Engineer: The target is a histidine-tRNA ligase from candidate phyla bacteria.

Target sequence: MTSIITPKILKGTRDFLPQEMAKRRYVMEKIRSVFVNFGYDTIETPAIEYAETLLGKYGEEGNKLTYSFEDNGGRKIALRYDQTVPFARLVAANSSDLPMPFKRYQIDKVWRADKPAKGRYREFVQCDIDIWQF

Starting binder: DFEENAEKVIDALEEIVDLAEENNMSAKLSKNFIDRIIEEGPEVIARLLKVLDLAIKKGYPGASFTISLDGDYSFSISYV

Structure prediction before any mutation:
């Protein structure tokens, strides 16, 4: 007899049902259109990074709050804590191919291993905007 | 003048942060909060983007800001 697992969502995370998600997408699109009108291009970076890339960049508290773990192949990896460190990695790896000044936005999820509380989630959306000239 | 424009944009960004904080203390985004973001947020963001452009013209190597759409909001303007 197969046991039945009661569905539970991980504390500090959320499902968004269609009505709520439609409102969220509408707000995000309005914000995105402002970025595009100012000449910002979007980027996407992996949700997971090598832990070495992220750890040490956020100070003691941020490092403590970074979700880090080992994958099936034994690699030490982590979920991005913000979008700034992954962006710096992207720029470092691609600087010769980027237009200057480089104007980018990213509206995406970040993860923080914080204690859940009202208004504090372990998974949430940030709107990051950067302009860099190298 | 960069300092004068930056102060105006910082004031406007503080309004966005206050708006997000006020609504985040409820369990869900309210219709009123969503309407305020749509009506007021784009203008505030546009003013902030002008400050970022001015930072580059003033010789800073870069500038950025971050706004959380959910939960505890965070806000920073960084000059590299």
């Amino acid at each position: 007899m197969t046991s039945i697992i009661t569905p539970k969502i991980l504390k500090g995370t959320r499902d968004f049902l269609p009505q709520e998600m439609a409102k969220r997408r509408y707000v995000m699109e309005k914000i995105r259109s402002v970025f595009v009108n100012f000449g910002y291009d979007t980027i996407e970076t992996p949700a997971i990074e090598y832990a070495e890339t992220l750890l040490g960049k956020y100070g003691e508290e941020g490092n403590k709050l970074t979700y880090s773990f080992e994958d099936n192949g034994g690699r030490k990896i982590a979920l991005r804590y913000d979008q700034t460190v992954p962006f710096a990695r992207l720029v470092a790896a691609n600087s010769s191919d980027l237009p200057m000044p480089f104007k980018r936005y990213q509206i995406d999820k970040v993860w923080r291993a914080d204690k859940p509380a009202k208004g504090r989630y372990r998974e949430f959306v940030q709107c990051d905007i950067d302009i860099w000239q190298f | 003048d960069f300092e004068e424009n930056a102060e105006k944009v910082i004031d406007a960004l503080e309004e966005i942060v206050d708006l997000a904080e006020e609504n985040n203390m409820s369990a869900k985004l309210s219709k009123n909060f969503i309407d305020r973001i749509i009506e007021e947020g784009p203008e505030v963001i546009a003013r902030l983007l002008k400050v970022l452009d001015l930072a580059i013209k003033k010789g800073y190597p870069g500038a950025s800001f971050t706004i959380s759409l959910d939960g505890d909001y965070s806000f920073s303007i960084s000059y590299v």

All structures and binding changes here come from computational prediction, with none measured in the lab.

Engineer: What happens with L69G in the binder?

Analyst: It is predicted to weaken binding, so the starting design remains the parent. Binder Leu69 sits in a loop, resting against target Met28, Val125 and Cys127 and making a backbone hydrogen bond to Val125. With glycine, the binder cannot be placed reliably. Removing the side chain probably costs a hydrophobic anchor and loosens the loop.

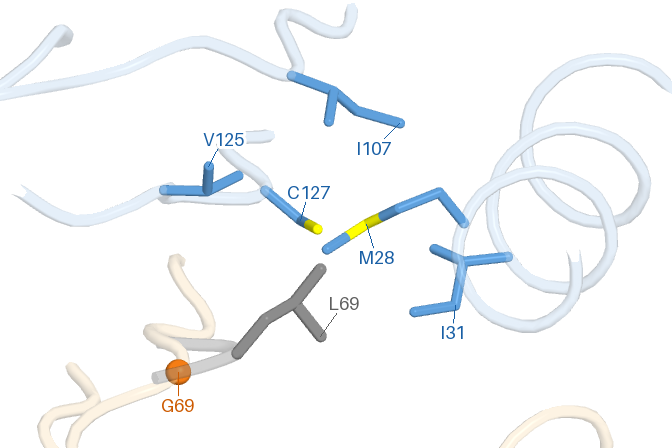
L69G beside target Met28, Val125 and Cys127, with the old side chain gray, the new one orange and target residues blue. In every panel, a dashed line is a polar contact in that particular model; the text goes by what most predictions agree on, which may be fewer bonds.

Engineer: What about I34L with T66A?

Analyst: The modelled interface improves, and this candidate becomes the parent. In the binder's second helix, Leu34 keeps target Val27 and adds Lys23. On its second strand, Ala66 still touches target Asp128 but gives up threonine's hydrogen bond to it and the contact with Gln126. Binder Asp35 gains a salt bridge to target Lys23, while binder Asp70 loses one to Arg24. A better seated helix may outweigh the losses, though neither mutation can be credited separately.

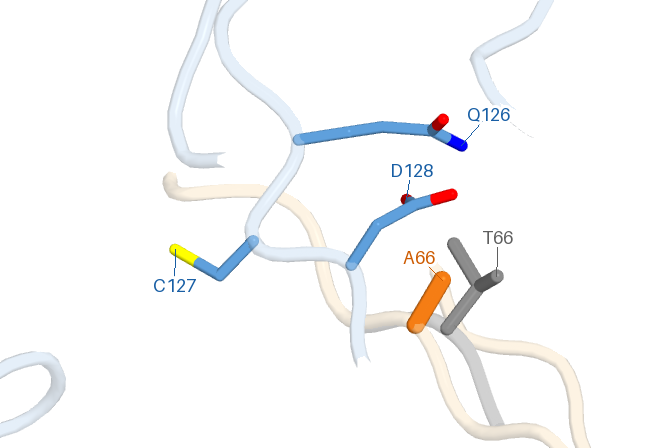
T66A near target Gln126, Cys127 and Asp128.

Engineer: And D53E, I56A and A66S together?

Analyst: Predicted binding is weaker, and the parent stays. In the binder's third helix, Glu53 retains the salt bridge to target Lys103 and adds a hydrogen bond to Tyr40. Ala56 still meets target Ile131 but trades isoleucine's packing against Gln133 for a backbone hydrogen bond. Binder Ser66 hydrogen-bonds to target Asp128. The new polar contacts may not repay the lost hydrophobic bulk.

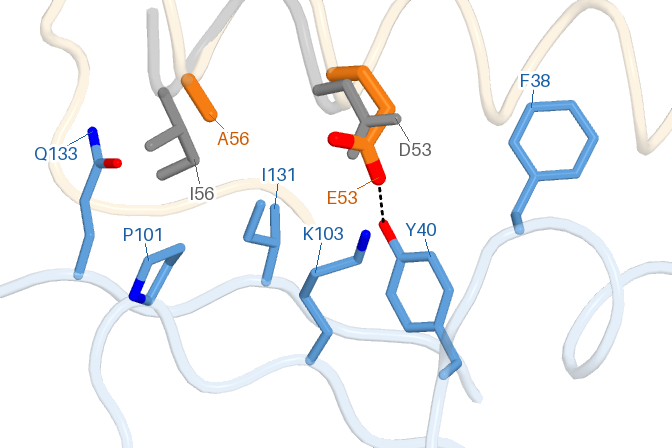
D53E and I56A among target Tyr40, Lys103, Ile131 and Gln133.

Engineer: How do I45D, A66M and L69M fare?

Analyst: They are expected to reduce affinity sharply and are dropped. No dependable complex emerges. In the parent, binder Ile45 lies against target Ile31, Val34 and Phe35, where burying a charged aspartate would be costly. That is a plausible cause, but the methionines also alter the binder's contact sites at target Asp128 and around Met28.

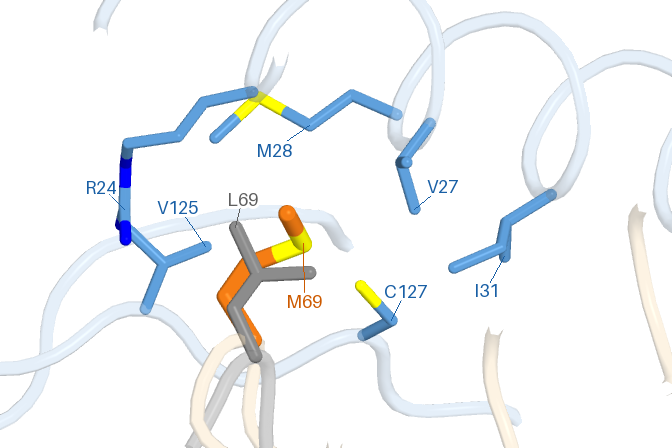
L69M near target Arg24, Met28 and Val125.

Engineer: What does P61S do alone?

Analyst: The predicted effect is positive, making this the new parent. Binder position 61, on the second strand, forms a backbone hydrogen bond with target Gln133 as either residue, so the contacts don't explain the gain. Serine's freer backbone may fit the strand more comfortably.

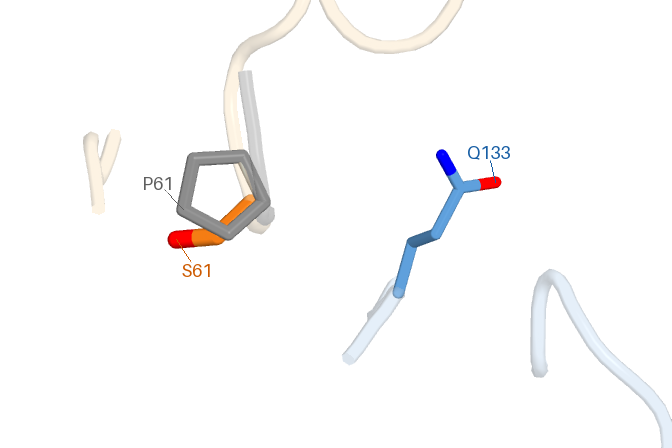
P61S beside target Gln133.

Engineer: And A46K?

Analyst: The modelled interface deteriorates, so Ala46 stays. This position in the binder's third helix touches target Phe38 before and after. Lysine finds no additional partner in this candidate, and the contacts give no clear reason for the decline.

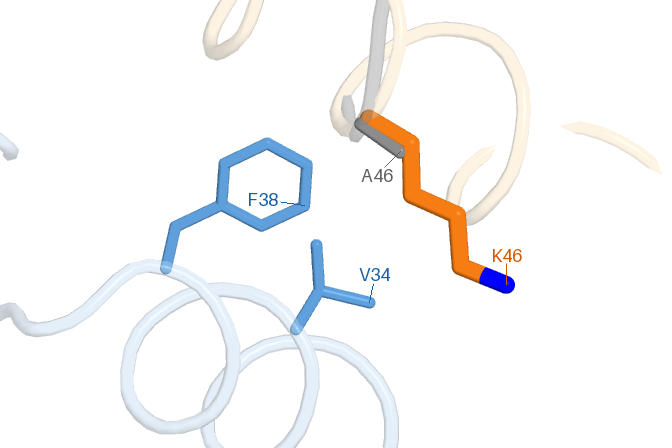
A46K near target Val34 and Phe38.

Engineer: Suppose I56A comes with D70E.

Analyst: That pair is predicted to weaken binding and is not kept. In the binder's loop, Glu70 preserves the salt bridge to target Arg14 and the contact with Tyr121, and its extra length brings a second bridge, to Arg24. Binder Ala56 again swaps packing against target Gln133 for a backbone hydrogen bond. As the glutamate gains a partner, the smaller residue at 56 seems the likelier liability.

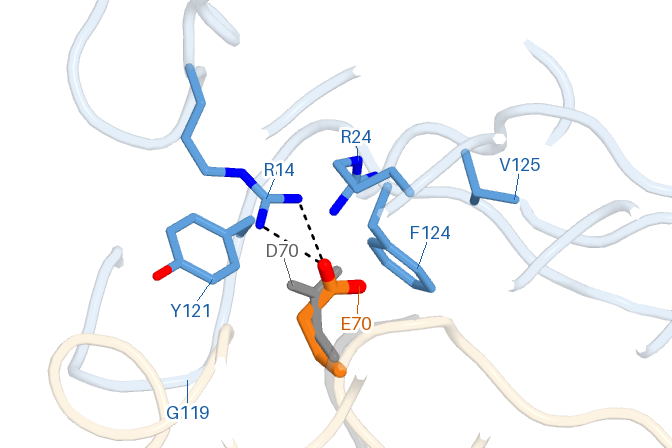
D70E among target Arg14, Arg24 and Tyr121.

Engineer: What comes of L49V, I56A and A66S?

Analyst: Predicted binding is weaker, leaving the parent unchanged. Binder Leu49, in the third helix, spans target Val34, Phe35, Phe38, Tyr40 and Ile129; the shorter valine misses Val34. Ala56 behaves as before, while binder Ser66 hydrogen-bonds to target Gln126 and Asp128. Trimming two hydrophobic side chains on one helix may cost more than those bonds return.

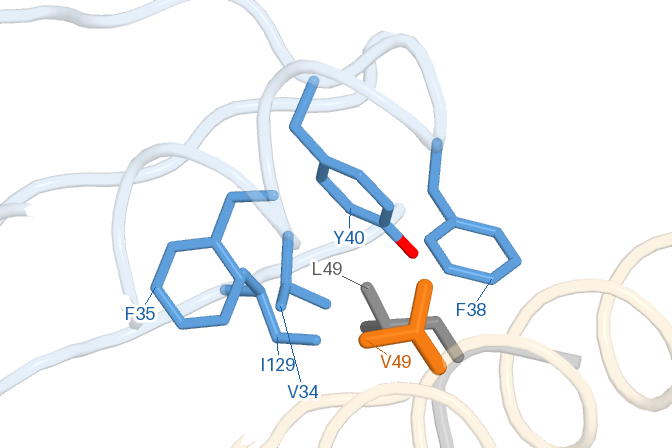
L49V facing target Val34, Phe35, Phe38, Tyr40 and Ile129.

Engineer: How about D53E, I56M and A63P?

Analyst: The predicted effect is strongly negative, with no trustworthy binding arrangement, so the parent stands. Binder Ala63 normally pairs its backbone with target Ile131. Proline lacks an amide hydrogen and could interrupt that strand pairing. The mutations facing target Lys103 and Ile131 from the helix may also contribute.

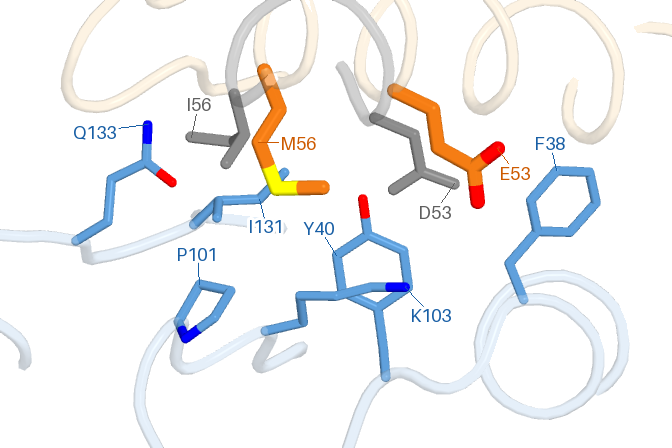
I56M and D53E near target Lys103, Ile131 and Gln133.

Engineer: What about K28Y, K50R and D70N?

Analyst: This candidate is expected to reduce affinity and is set aside. Tyr28, on the binder's first strand, reaches target Lys118, where lysine had no lasting partner. Binder Arg50 keeps the contact with target Phe38. Binder Asn70 gains target Phe124 but replaces the Arg14 salt bridge with a hydrogen bond. Losing that charge may matter, as may the loss of packing between binder Phe65 and target Ile129.

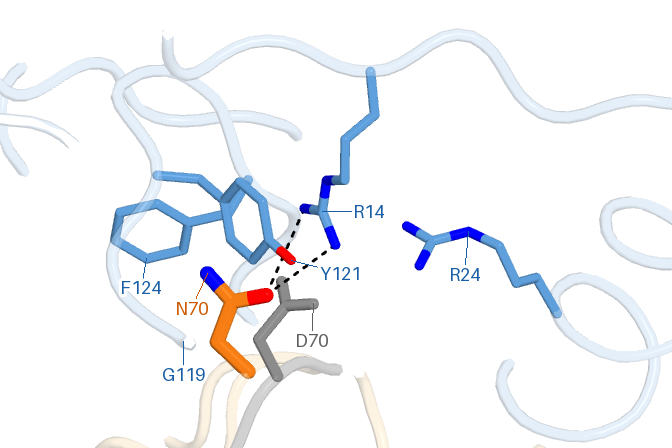
D70N beside target Arg14, Tyr121 and Phe124.

Engineer: And I38Y, L69H and D70N?

Analyst: The modelled interface deteriorates badly, and none is retained. The binder's placement becomes uncertain. Tyrosine enlarges binder Ile38, which meets target Tyr26 and Val27; histidine brings a polar ring to Leu69's largely hydrophobic site; and asparagine removes the charge facing target Arg14. Any of these could be responsible.

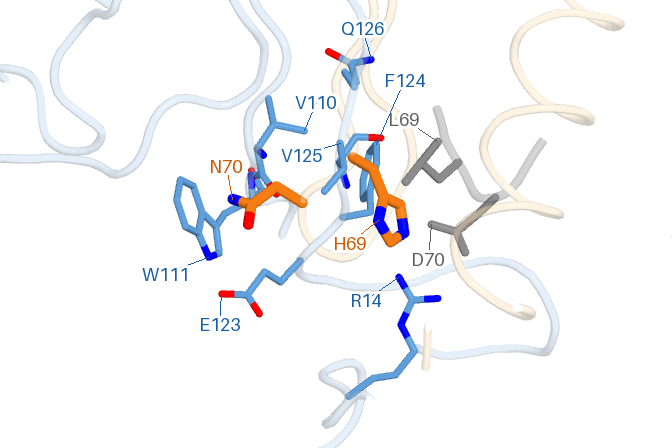
D70N and L69H, overlaid on the earlier design's pose, near target Arg14, Phe124 and Val125.

Engineer: What is the outcome for K31P, D35E and S61P?

Analyst: They are predicted to weaken binding, so the parent holds. Binder loop position 31 has no consistent target contact either way. Binder Glu35 loses aspartate's salt bridge to target Lys23, showing that equal charge does not guarantee equal geometry. Pro61 keeps the backbone bond to target Gln133 but undoes an earlier favorable mutation. Both may contribute.

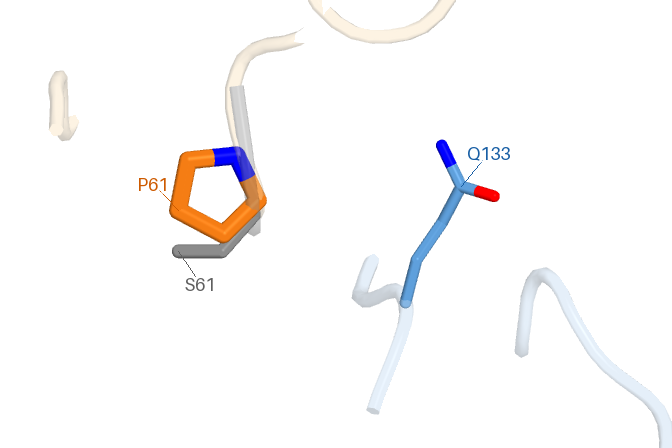
S61P beside target Gln133.

Engineer: How do K28R, A63P and A66V do?

Analyst: Predicted binding is far weaker, and the candidate is discarded. There is no reliable pose to inspect. In the parent, binder Lys28 has no regular partner and Ala66 touches target Asp128. Proline at 63 again accompanies a collapse, consistent with broken pairing to target Ile131, though it never appears alone.

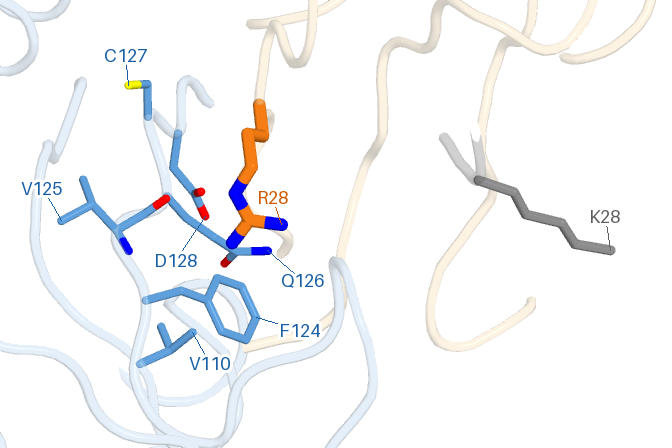
K28R, overlaid on the earlier design's pose, with target Phe124, Gln126 and Asp128.

Engineer: What about L49V, S68K and L69A?

Analyst: A large drop in affinity is expected, so the parent is kept. The binder has no convincing placement. Both of its leucines shrink, while a long, charged lysine replaces Ser68 against target Phe124. Val49 allowed a defined complex earlier and Gly69 did not, which casts suspicion on Ala69 without clearing Lys68.

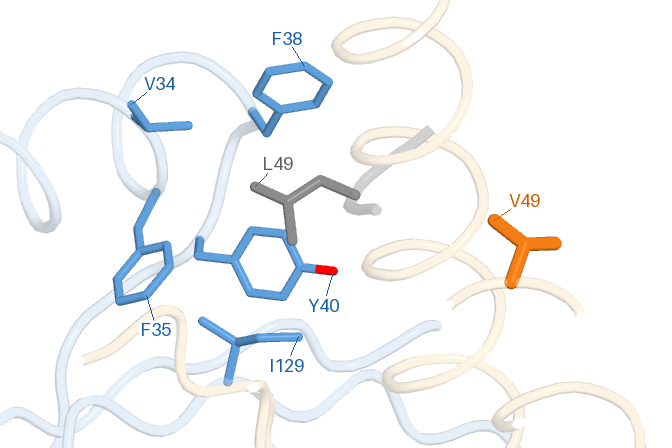
L49V, overlaid on the earlier design's pose, near target Val34, Phe35, Phe38 and Ile129.

Engineer: And A46Q, L49Y and D70Q?

Analyst: The predicted effect is heavily negative, and these go no further. Again the complex is poorly defined. Tyrosine may crowd the hydrophobic site that binder Leu49 fills, Gln70 cannot form a salt bridge with target Arg14, and Gln46 puts a polar group by target Phe38. Their shares cannot be separated.

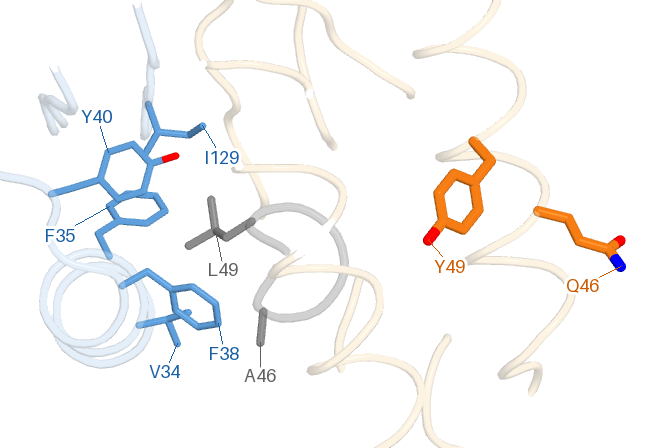
L49Y and A46Q, overlaid on the earlier design's pose, near target Val34, Phe38 and Tyr40.

Engineer: What happens with P42V, L52V and A66S?

Analyst: They are predicted to strengthen binding and give the new parent. In the binder's third helix, Val42 sits against target Lys30 and Val34, where proline only grazed Val34. Val52 loses leucine's contact with target Ile129 and just brushes Tyr40 and Ile131. Binder Ser66 hydrogen-bonds to target Asp128, while binder Ile45 loses Val34 and Phe35. The new contacts at 42 may help, but serine at 66 also appears in weaker candidates, and no mutation is isolated.

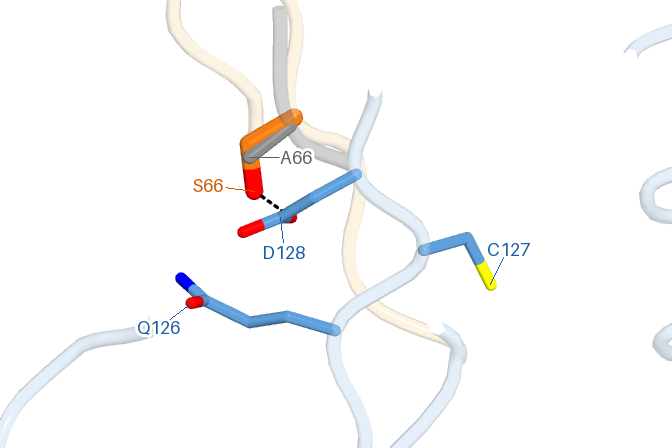
A66S near target Gln126, Cys127 and Asp128.

Engineer: How about L34W, A46Y and Y60L?

Analyst: The modelled interface deteriorates severely, and the parent stays. Binder Leu34 rests against target Arg24 and Val27, whereas tryptophan only skims Lys23. Binder Tyr46 keeps target Phe38, and Leu60, in a loop, loses a backbone hydrogen bond to target Gln133. The salt bridge from binder Asp35 to target Lys23 also disappears, suggesting that the bulky tryptophan displaces its helix.

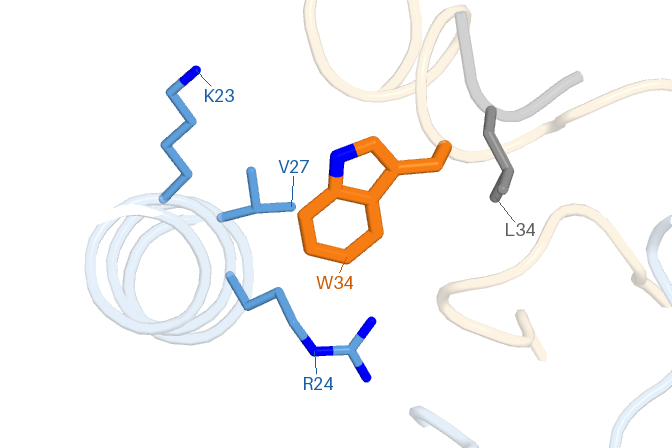
L34W near target Lys23, Arg24 and Val27, with the old binder overlaid on the new pose.

Engineer: And A46K, G62I and D70E?

Analyst: This candidate is expected to enhance affinity and is carried forward. Binder Lys46 now touches target Val34 as well as Phe38. On the second strand, Ile62 lies against target Trp132, where glycine scarcely met Ile131. Glu70 bridges both target Arg14 and Arg24, although binder Leu49 loses Tyr40 and Tyr60 loses its bond to Gln133. A46K was unfavorable alone on an earlier parent, so its effect may depend on context, or the other mutations may outweigh it.

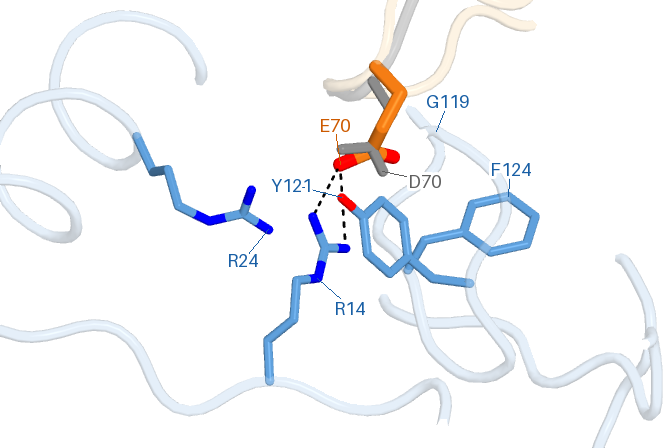
D70E among target Arg14, Arg24 and Tyr121.

Engineer: Which design is best overall?

Analyst: That last candidate, with a confidently modelled interface and much stronger predicted binding than the start. It carries I34L, P42V, A46K, L52V, P61S, G62I, T66S and D70E.

Final binder: DFEENAEKVIDALEEIVDLAEENNMSAKLSKNFLDRIIEEGVEVIKRLLKVVDLAIKKGYSIASFSISLEGDYSFSISYV

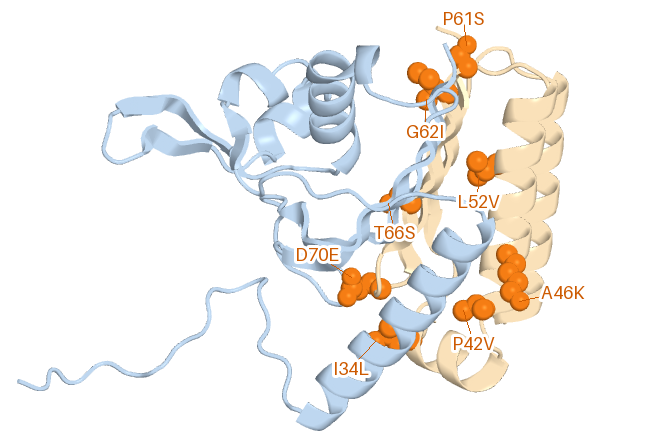
The final complex, with the target pale blue, the binder pale orange and side chains that differ from the start as orange spheres.

Engineer: What does this target want from a binder?

Analyst: The predictions favor a strand paired along the target's edge, with helices covering the neighboring hydrophobic surface. Binder positions 61, 63, 65, 67 and 69 make backbone bonds with target Gln133, Ile131, Ile129, Cys127 and Val125. Serine is preferred to proline at 61, and proline at 63 is best avoided. The best design has isoleucine at 62 against target Trp132 and a small hydrogen-bonding serine at 66 facing Gln126 and Asp128.

On the helices, the predictions favor medium-sized aliphatic residues: binder Leu34 and Ile38 by target Val27, Val42 by Val34, Leu49 by Phe35 and Phe38, and Ile56 by Ile131. In the loop, they favor Leu69 against target Met28 and Val125. Acidic residues suit the target's basic ones, with binder Asp35 facing Lys23 and Glu70 reaching Arg14 and Arg24.

Replacing Leu69, shrinking 49 or 56, putting a charge at 45, neutralizing 70, or placing large aromatics at 34, 38 or 49 all accompany weaker predicted binding. Most of that evidence comes from combined mutations, so the individual preferences remain inferences.